The nanobody covered a patch of loops and short helical stretches on its target, a CENP-V/GFA domain-containing protein from Gammaproteobacteria. This surface offered acidic side chains, exposed backbone and loops bearing cysteines. Every structure and binding effect described here was predicted by computation, not measured.

Target sequence: MTIACTCPCGHTTIAFSGEPVLRVHCHCRICQKVYDADYADFVMLSARQIARPQASDIRYAKHRPPPAVRRGTCPNCEHPVVAWMPLAPFLGLAFVPTANLPAGVKLPEPALHSFYHRRVKHVQDDVPKVAGYWASQWAVVRRFFTAWWLRGSRRG

Starting nanobody, numbered sequentially: QVQLQESGGGLVQAGGSLRLSCAASGTISSRNPMGWYRQAPGKQREWVAGIRSIGRANYADFVKGRFTISRDNAKNTVFLQMNSLKPEDTAVYYCNRMEGGYEEERNPWGKGTQVTVSS

Structure prediction before any mutation:
């Protein structure tokens, strides 16, 4: 199963196979700038799920480590389309804006609000809220791999 | 949630100008990039222009140089100045948030405003 995610202007399409592993609401300042919103709403995947996009379809910017996140935007409308976070050789995570998912795809529930200490304003919902840089990174990574391993164990 | 009301459309001769307005009731929503879209009969809705909360604008190639998007964040309003209009610009014009996913599956569309350019 392949899902095609398109930026609002239609120029850039990112395709991935399988299902997203996790959905996150990130309140960090970089996400606020890139998404131009109070917080970013994205799904996380293994980088291996993403079909390699053509380099001319995406404009990348470097952001500070650690972990370094390589954020890609559409060169036409500047909307985020994909971001990459390498963890190790041959092991990486990818982020795709939820807004870019096709219209017929139902949005899964977010697993957490990360970097909540940077929030523009409080969000009233039942979704766990994690403050602090290291606590947020750990919560996101732990939840991602827990979900990923549970999928793997179900096949065995 | 967010409600969008487009206005300012009408009938104009080729070469003329129109200014569209979009009022958004988004005081409880985060700031978002806003866009103008258009849909001609029998065609898919297409993106025309976008503007970020800090005022930086982007345009589709078919309108670059003729259209200008702007916003007034204090009034939560977005504008589209359309100059040098051509008959192929005839469409219903919509505004919407370009970033979504905070609420249900996607942001609802307004009724739009009809722009008709006669030759």
């Amino acid at each position: 199963m392949t899902i095609a995610c398109t930026c609002p202007c239609g120029h850039t399409t990112i395709a991935f196979s399988g299902e997203p592993v996790l959905r996150v609401h990130c309140h960090c300042r970089i996400c606020q700038k890139v998404y131009d919103a109070d917080y970013a709403d994205f799904v996380m995947l293994s980088a291996r799920q993403i079909a390699r996009p053509q380099a001319s379809d995406i404009r990348y910017a470097k952001h500070r480590p650690p972990p370094a996140v390589r954020r890609g935007t559409c060169p036409n409308c500047e909307h985020p389309v994909v971001a990459w976070m390498p963890l190790a050789p041959f092991l990486g995570l990818a982020f795709v804006p939820t807004a870019n998912l096709p219209a017929g795809v139902k949005l899964p529930e977010p697993a957490l609000h990360s970097f909540y200490h940077r929030r523009v304003k409080h969000v009233q919902d039942d979704v766990p809220k994690v403050a602090g840089y290291w606590a947020s990174q750990w919560a996101v990574v732990r939840r991602f791999f827990t979900a990923w391993w549970l999928r793997g164990s179900r096949r065995g | 949630q967010v409600q969008l009301q487009e206005s300012g459309g009408g009938l104009v001769q080729a070469g003329g100008s129109l200014r569209l307005s979009c009022a958004a009731s988004g005081t409880i929503s985060s700031r978002n990039p806003m866009g103008w879209y258009r849909q001609a009969p029998g065609k898919q809705r297409e993106w025309v222009a976008g503007i970020r909360s800090i005022g930086r604008a982007n345009y589709a190639d078919f309108v670059k140089g003729r259209f200008t998007i702007s916003r007034d964040n204090a009034k939560n309003t977005v504008f589209l100045q359309m100059n040098s209009l051509k008959p192929e610009d005839t469409a219903v014009y919509y505004c919407n948030r370009m970033e979504g996913g905070y609420e249900e599956e996607r942001n609802p569309w307004g009724k739009g405003t009809q722009v008709t350019v006669s030759s």

Initially, binder Pro33, Arg52 and Ser53 gathered around target Asp36, while binder Arg56 formed a salt bridge with target Glu78. The nanobody's framework Trp47 rested on target Pro8, Cys9 and Cys77. Each step altered the reference, meaning the best design so far.

## Step 1: Arg52Lys + Arg106Pro

In the binder's CDR2, Arg52 hydrogen-bonded to the backbone of target Lys33 and Val34 and lay against Asp36; CDR3's Arg106 had no steady partner. Predicted binding was far weaker, and the swaps were dropped. No reliable pose emerged, though lysine plausibly could not reproduce arginine's spread of hydrogen bonds.

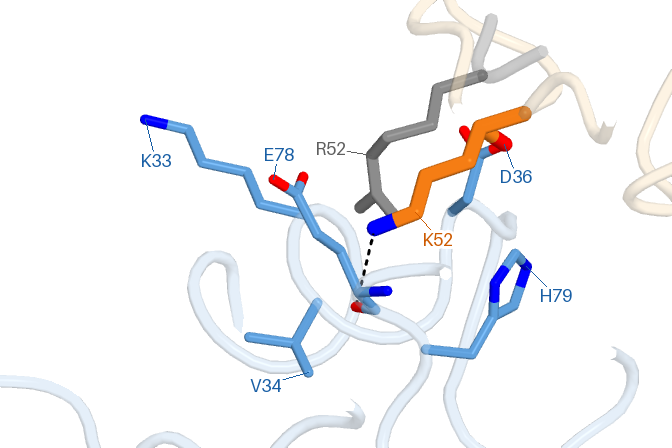
Arg52Lys near target Lys33, Val34 and Asp36, with the old side chain gray, the new orange and target residues blue. Here and below, any dashes link polar atoms that lie close in one sampled model; some don't hold up in repeat predictions, and the text doesn't count them.

## Step 2: Ile28Asp + Asn32Arg

In CDR1, Ile28 made no lasting contact, and Asn32 grazed target Asp36 and Ala37. Predicted binding was essentially unchanged, so the reference stood. Asp28 remained free and Arg32 only brushed target Asp36, suggesting that neither new charge was engaged.

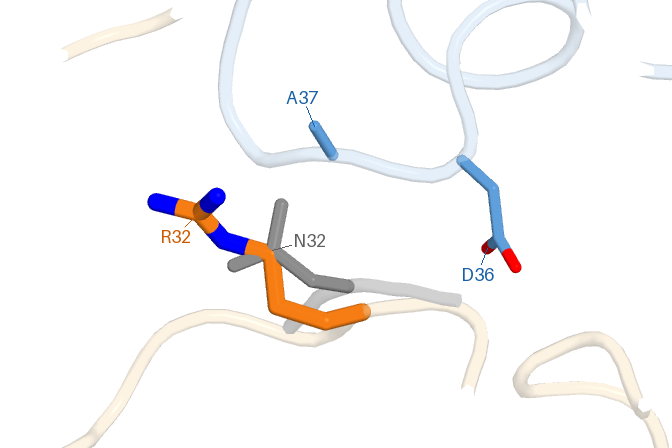
Asn32Arg beside target Asp36 and Ala37.

## Step 3: Glu105Asp + Arg106Phe

Neither CDR3 residue had touched the target consistently. The pair was expected to reduce affinity sharply and was discarded. The complex could not be modelled confidently, leaving the loss unexplained.

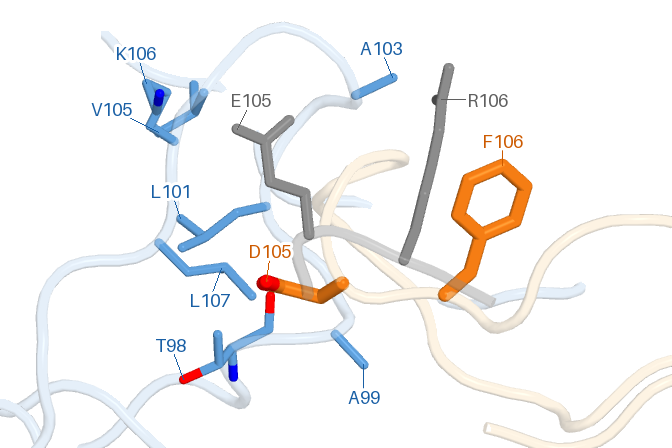
Glu105Asp + Arg106Phe laid onto the reference pose, near target Thr98, Ala99 and Leu101.

## Step 4: Asn32Glu + Tyr102Asn

Binder Asn32 skimmed target Asp36 and Ala37, as CDR3's Tyr102 did target Tyr39 and Asp41. Predicted binding was weaker, and the reference stayed. In a shifted pose, Asn102 brushed target Ala99, Leu101 and Ala103. Glu32 remained beside target Asp36, so either charge repulsion or the missing aromatic ring may have mattered.

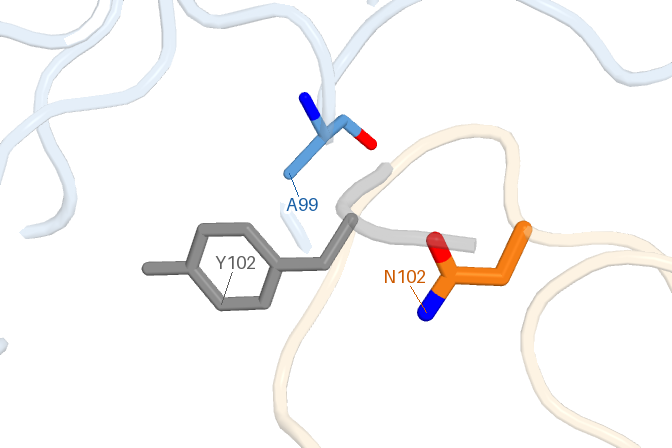
Tyr102Asn near target Ala99, with the old binder laid onto the new pose.

## Step 5: Pro33Ala + Ser53Asn

CDR1's Pro33 leaned on target Asp36, which CDR2's Ser53 hydrogen-bonded through both backbone and hydroxyl. The swaps were predicted to weaken binding and were not kept. Ala33 preserved the contact, but Asn53 retained only the backbone bond. Losing the hydroxyl or proline's rigidity could explain the result.

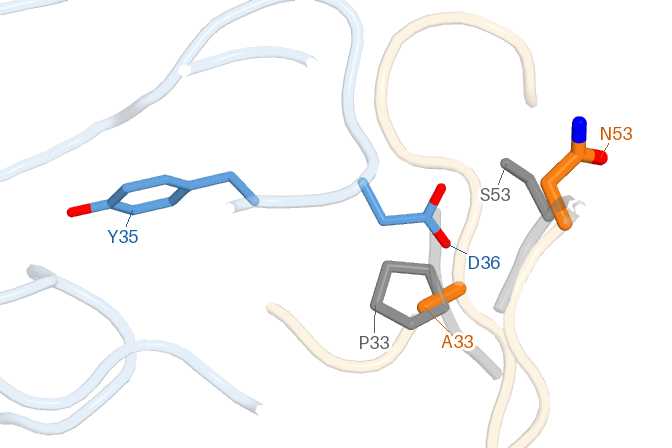
Pro33Ala + Ser53Asn beside target Tyr35 and Asp36.

## Step 6: Arg52Ile + Tyr102Trp

Binder Arg52 held the target backbone at Lys33 and Val34, while binder Tyr102 grazed target Tyr39 and Asp41. Expected affinity fell steeply, leaving the reference in place. There was no dependable pose. Isoleucine's side chain cannot donate hydrogen bonds, a likely cost, although tryptophan's bulk may have contributed.

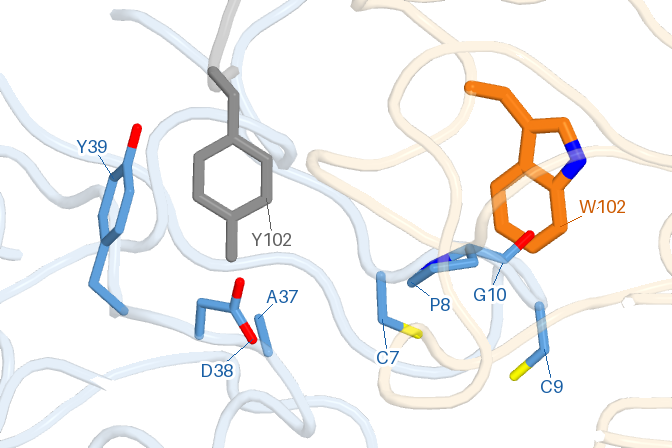
Tyr102Trp laid onto the reference pose, near target Pro8, Asp38 and Tyr39.

## Step 7: Asn32His + Glu104Asn

Binder Asn32 lightly touched target Asp36 and Ala37; CDR3's Glu104 lacked a steady partner. Predicted binding was stronger, and this became the reference. The new side chains made little contact themselves, but the pose shifted. Binder Arg31 gained packing and a hydrogen bond at target Gln32, and binder Met98 reached target Cys77, while Trp47 left target Pro8. The benefit was probably indirect.

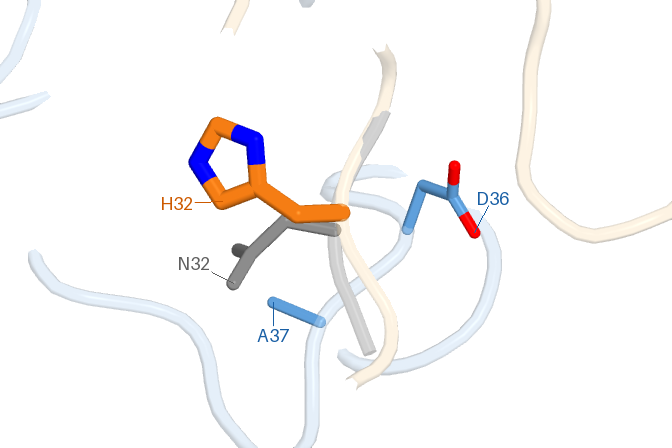
Asn32His beside target Asp36 and Ala37.

## Step 8: Gly101Ser + Tyr102Ile

CDR3's Gly101 now shared a backbone hydrogen bond with target Ala99, and Tyr102 rested on target Leu107. The pair was expected to enhance affinity and was carried forward. Ser101 lay against target Thr6, and Ile102 grazed target Pro8. The loop may have settled better, since binder Glu99 bonded through its backbone to target His79 and binder Asn104 met target Pro102.

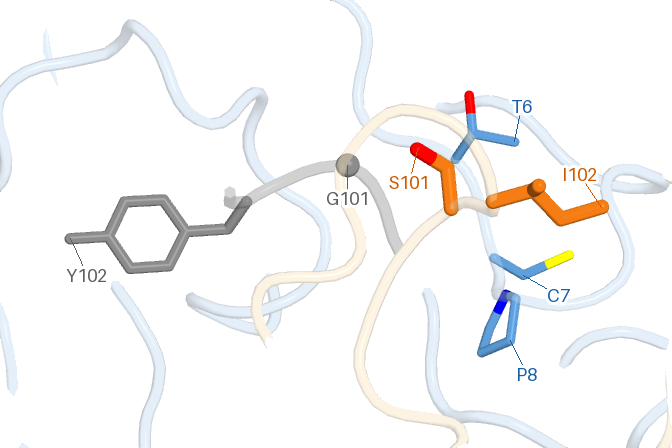
Gly101Ser + Tyr102Ile near target Thr6, Cys7 and Pro8, with the old binder laid onto the new pose.

## Step 9: His32Tyr + Ser53Asp

Binder His32 brushed target Asp36, which Ser53 held by two hydrogen bonds. Predicted binding was much weaker, and both swaps were dropped. Tyr32 stayed marginal, while Asp53 lost the side-chain bond and placed a negative charge beside target Asp36, making repulsion a likely cause.

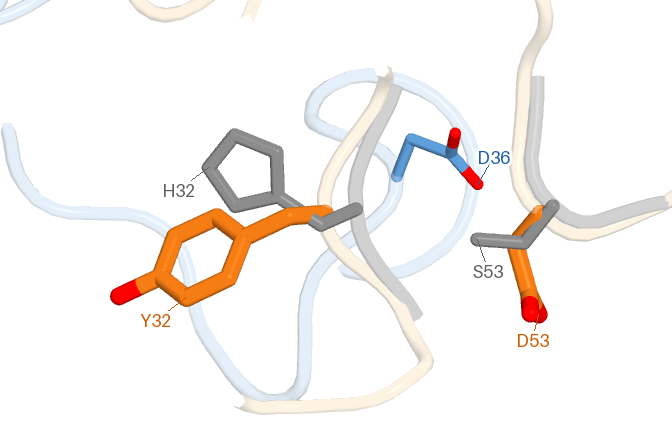
His32Tyr + Ser53Asp around target Asp36.

## Step 10: Tyr59Asp + Gly100Arg

CDR2's Tyr59 grazed target Asn76, and CDR3's Gly100 skimmed target Thr6, Cys7, Pro8 and Ala99. The swaps were predicted to weaken binding greatly, so the reference held. Asp59 remained peripheral and Arg100 pressed on target Ala99, but binder Glu99 lost its bond to target His79. The loop may have needed glycine's smallness or flexibility.

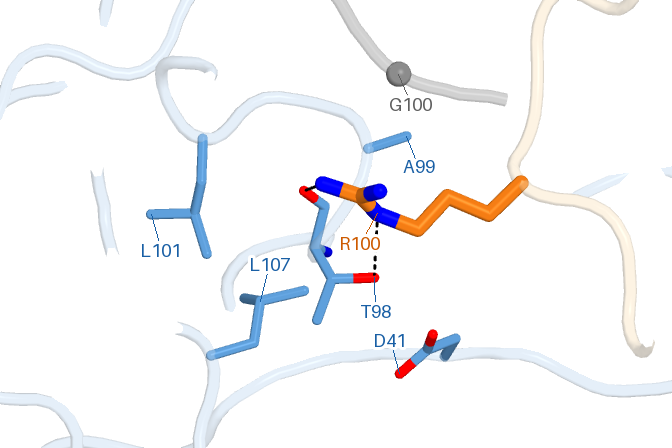
Gly100Arg near target Thr98 and Ala99, with the old binder laid onto the new pose.

## Step 11: Pro33Trp + Ser101Tyr

Binder Pro33 sat against target Asp36, and Ser101 against target Thr6. Expected affinity declined, and the pair was set aside. Trp33 spread across target Tyr35, Asp36, Glu78, His79 and Pro80, while Tyr101 reached target Thr98 and Leu107. Their bulk perhaps forced the accompanying shift, in which binder Glu99 and Asn104 lost their step 8 gains.

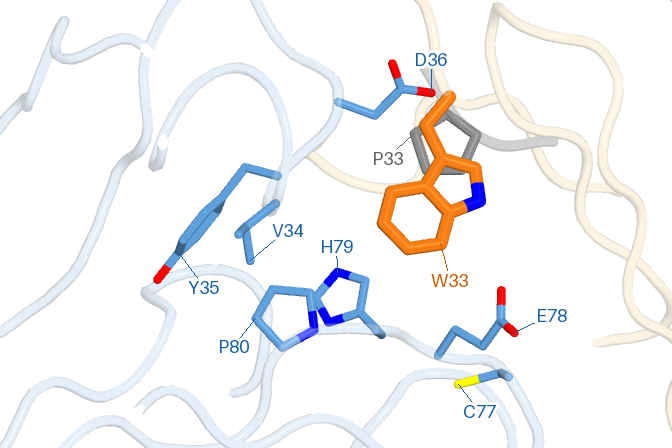
Pro33Trp among target Tyr35, Asp36, Glu78 and His79.

## Step 12: Ser53Met + Gly100Ala

Binder Ser53 bonded twice to target Asp36, and Gly100 lay lightly by target Pro8 and its neighbours. Predicted binding was far weaker; neither swap survived. As the pose moved, Met53 touched target Asp36 without a side-chain bond, and Ala100 had no steady contact. Removing the hydroxyl and restricting the loop were both plausible costs.

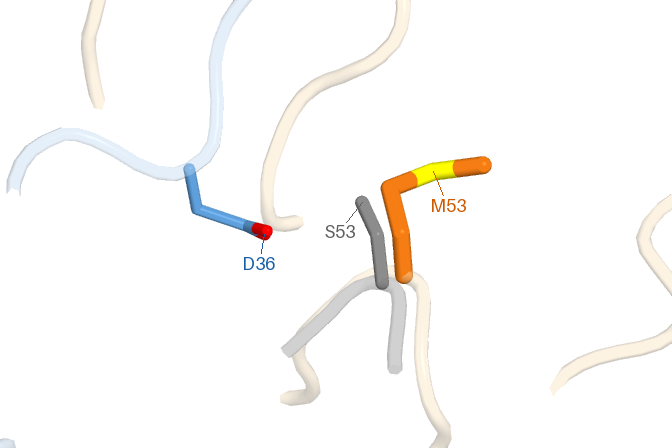
Ser53Met beside target Asp36.

## Step 13: Pro33Thr + Gly100Asp

Binder Pro33 rested on target Asp36, while Gly100 skimmed the target around Pro8. A large drop in affinity was predicted, and the reference remained. Thr33 added hydrogen bonds to target Asp36, but Asp100 found no partner. In the shifted pose, binder Arg31 left target Asp36 and Ala37, and binder Arg52 released target Val34. The new bonds apparently could not compensate.

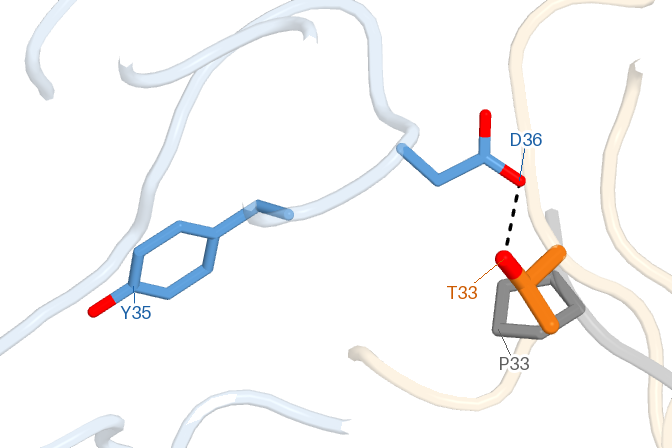
Pro33Thr beside target Tyr35 and Asp36.

## Step 14: Asn58Val + Glu105Pro

CDR2's Asn58 lay against target Cys77 and Glu78; binder Glu105 had no stable contact. The pair was predicted to strengthen binding and became the reference. Val58 kept the same partners, and Pro105 stayed free. Binder Tyr37 and Arg106 gained bonds to the target backbone at Pro8 and Thr98 respectively, although three CDR3 contacts from step 8 disappeared. Valine may have suited the nonpolar cysteine, or proline may have steadied CDR3.

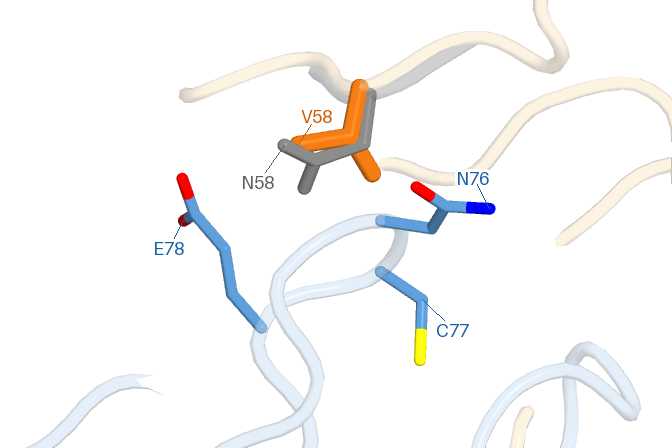
Asn58Val near target Asn76, Cys77 and Glu78.

## Step 15: Pro33Glu + Arg106Glu

Binder Pro33 contacted target Asp36, while Arg106 held target Thr98 and Ala99. The swaps were expected to reduce affinity severely and were rejected. Glu33 made backbone bonds to target Asp36 but brought like charges together. The pose moved, Glu106 bonded to target Tyr39 instead, and binder Arg31 lost target Gln32 and Asp36. Repulsion and disrupted arginine contacts probably both contributed.

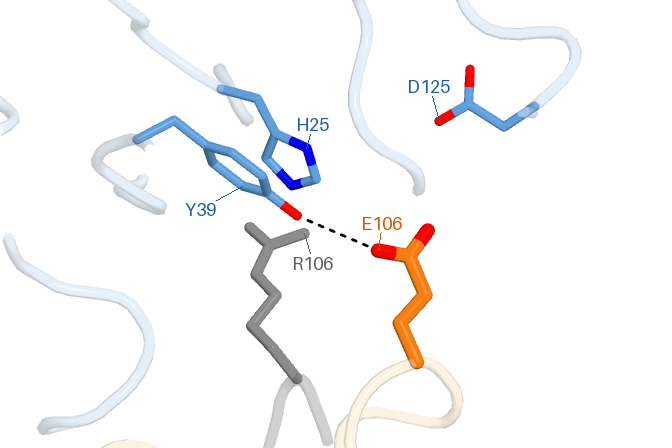
Arg106Glu near target His25, Tyr39 and Asp125, with the old binder laid onto the new pose.

## Step 16: Ser53Trp + Gly100Arg

Binder Ser53 still bonded twice to target Asp36, and Gly100 grazed target Cys7, Pro8 and Ala99. Predicted binding weakened greatly, so the reference was retained. Arg100 engaged target Thr6, Ala99, Asn100 and Pro102, but Trp53 kept only its backbone bond. Binder Arg31 and Tyr37 also lost hydrogen bonds, which seemingly outweighed the added packing.

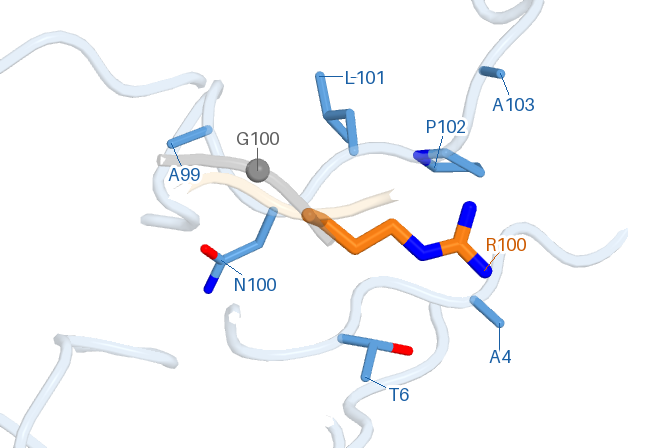
Gly100Arg among target Thr6, Ala99, Asn100 and Pro102.

## Step 17: Arg31Ile + Arg52Lys

CDR1's Arg31 bonded to the backbone of target Gln32 and lay across Asp36 and Ala37; binder Arg52 held target Lys33 and Val34. Predicted binding was weaker, and the swaps were discarded. Ile31 merely brushed target Asp36, as Lys52 did target Asp36 and Glu78. Positive charge alone apparently could not preserve the bonds at position 52.

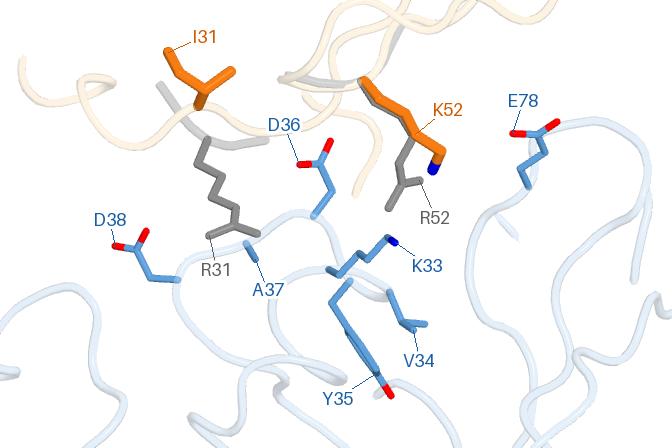
Arg31Ile + Arg52Lys near target Lys33, Val34, Asp36 and Ala37.

## What the target wanted

The best design came from step 14 and carried Asn32His + Asn58Val + Gly101Ser + Tyr102Ile + Glu104Asn + Glu105Pro. Its predicted binding was far stronger than the starting nanobody's.

Final sequence: QVQLQESGGGLVQAGGSLRLSCAASGTISSRHPMGWYRQAPGKQREWVAGIRSIGRAVYADFVKGRFTISRDNAKNTVFLQMNSLKPEDTAVYYCNRMEGSIENPRNPWGKGTQVTVSS

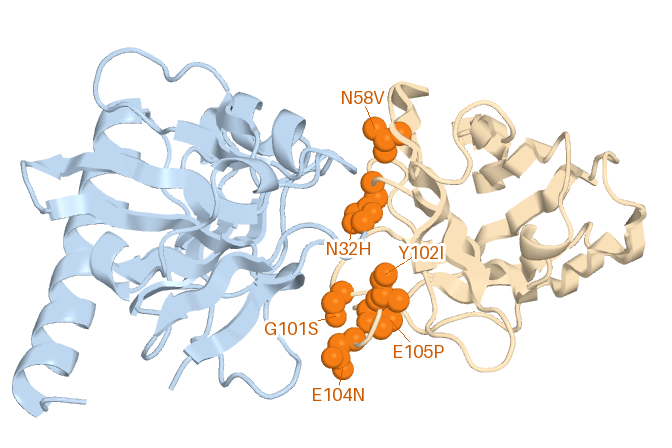
The final complex, with the target pale blue, the binder pale orange and side chains changed from the start as orange spheres.

Because swaps came in pairs, individual preferences remained inferences. The predictions favored enclosing target Asp36 with a compact proline at binder position 33, a small hydroxyl at 53 and the backbone of His32. They also favored arginines at binder positions 31, 52 and 106, donating hydrogen bonds to the target backbone.

Nonpolar binder Trp47, Val58 and Met98 covered the target's Pro8, Cys9 and Cys77 patch, supported by binder Tyr37's hydrogen bond and Arg56's salt bridge; of these, only position 58 was varied.

The predictions disfavored acidic residues beside target Asp36, larger side chains at binder positions 33 and 53, and every tested replacement of binder Gly100, even when the swap added contacts.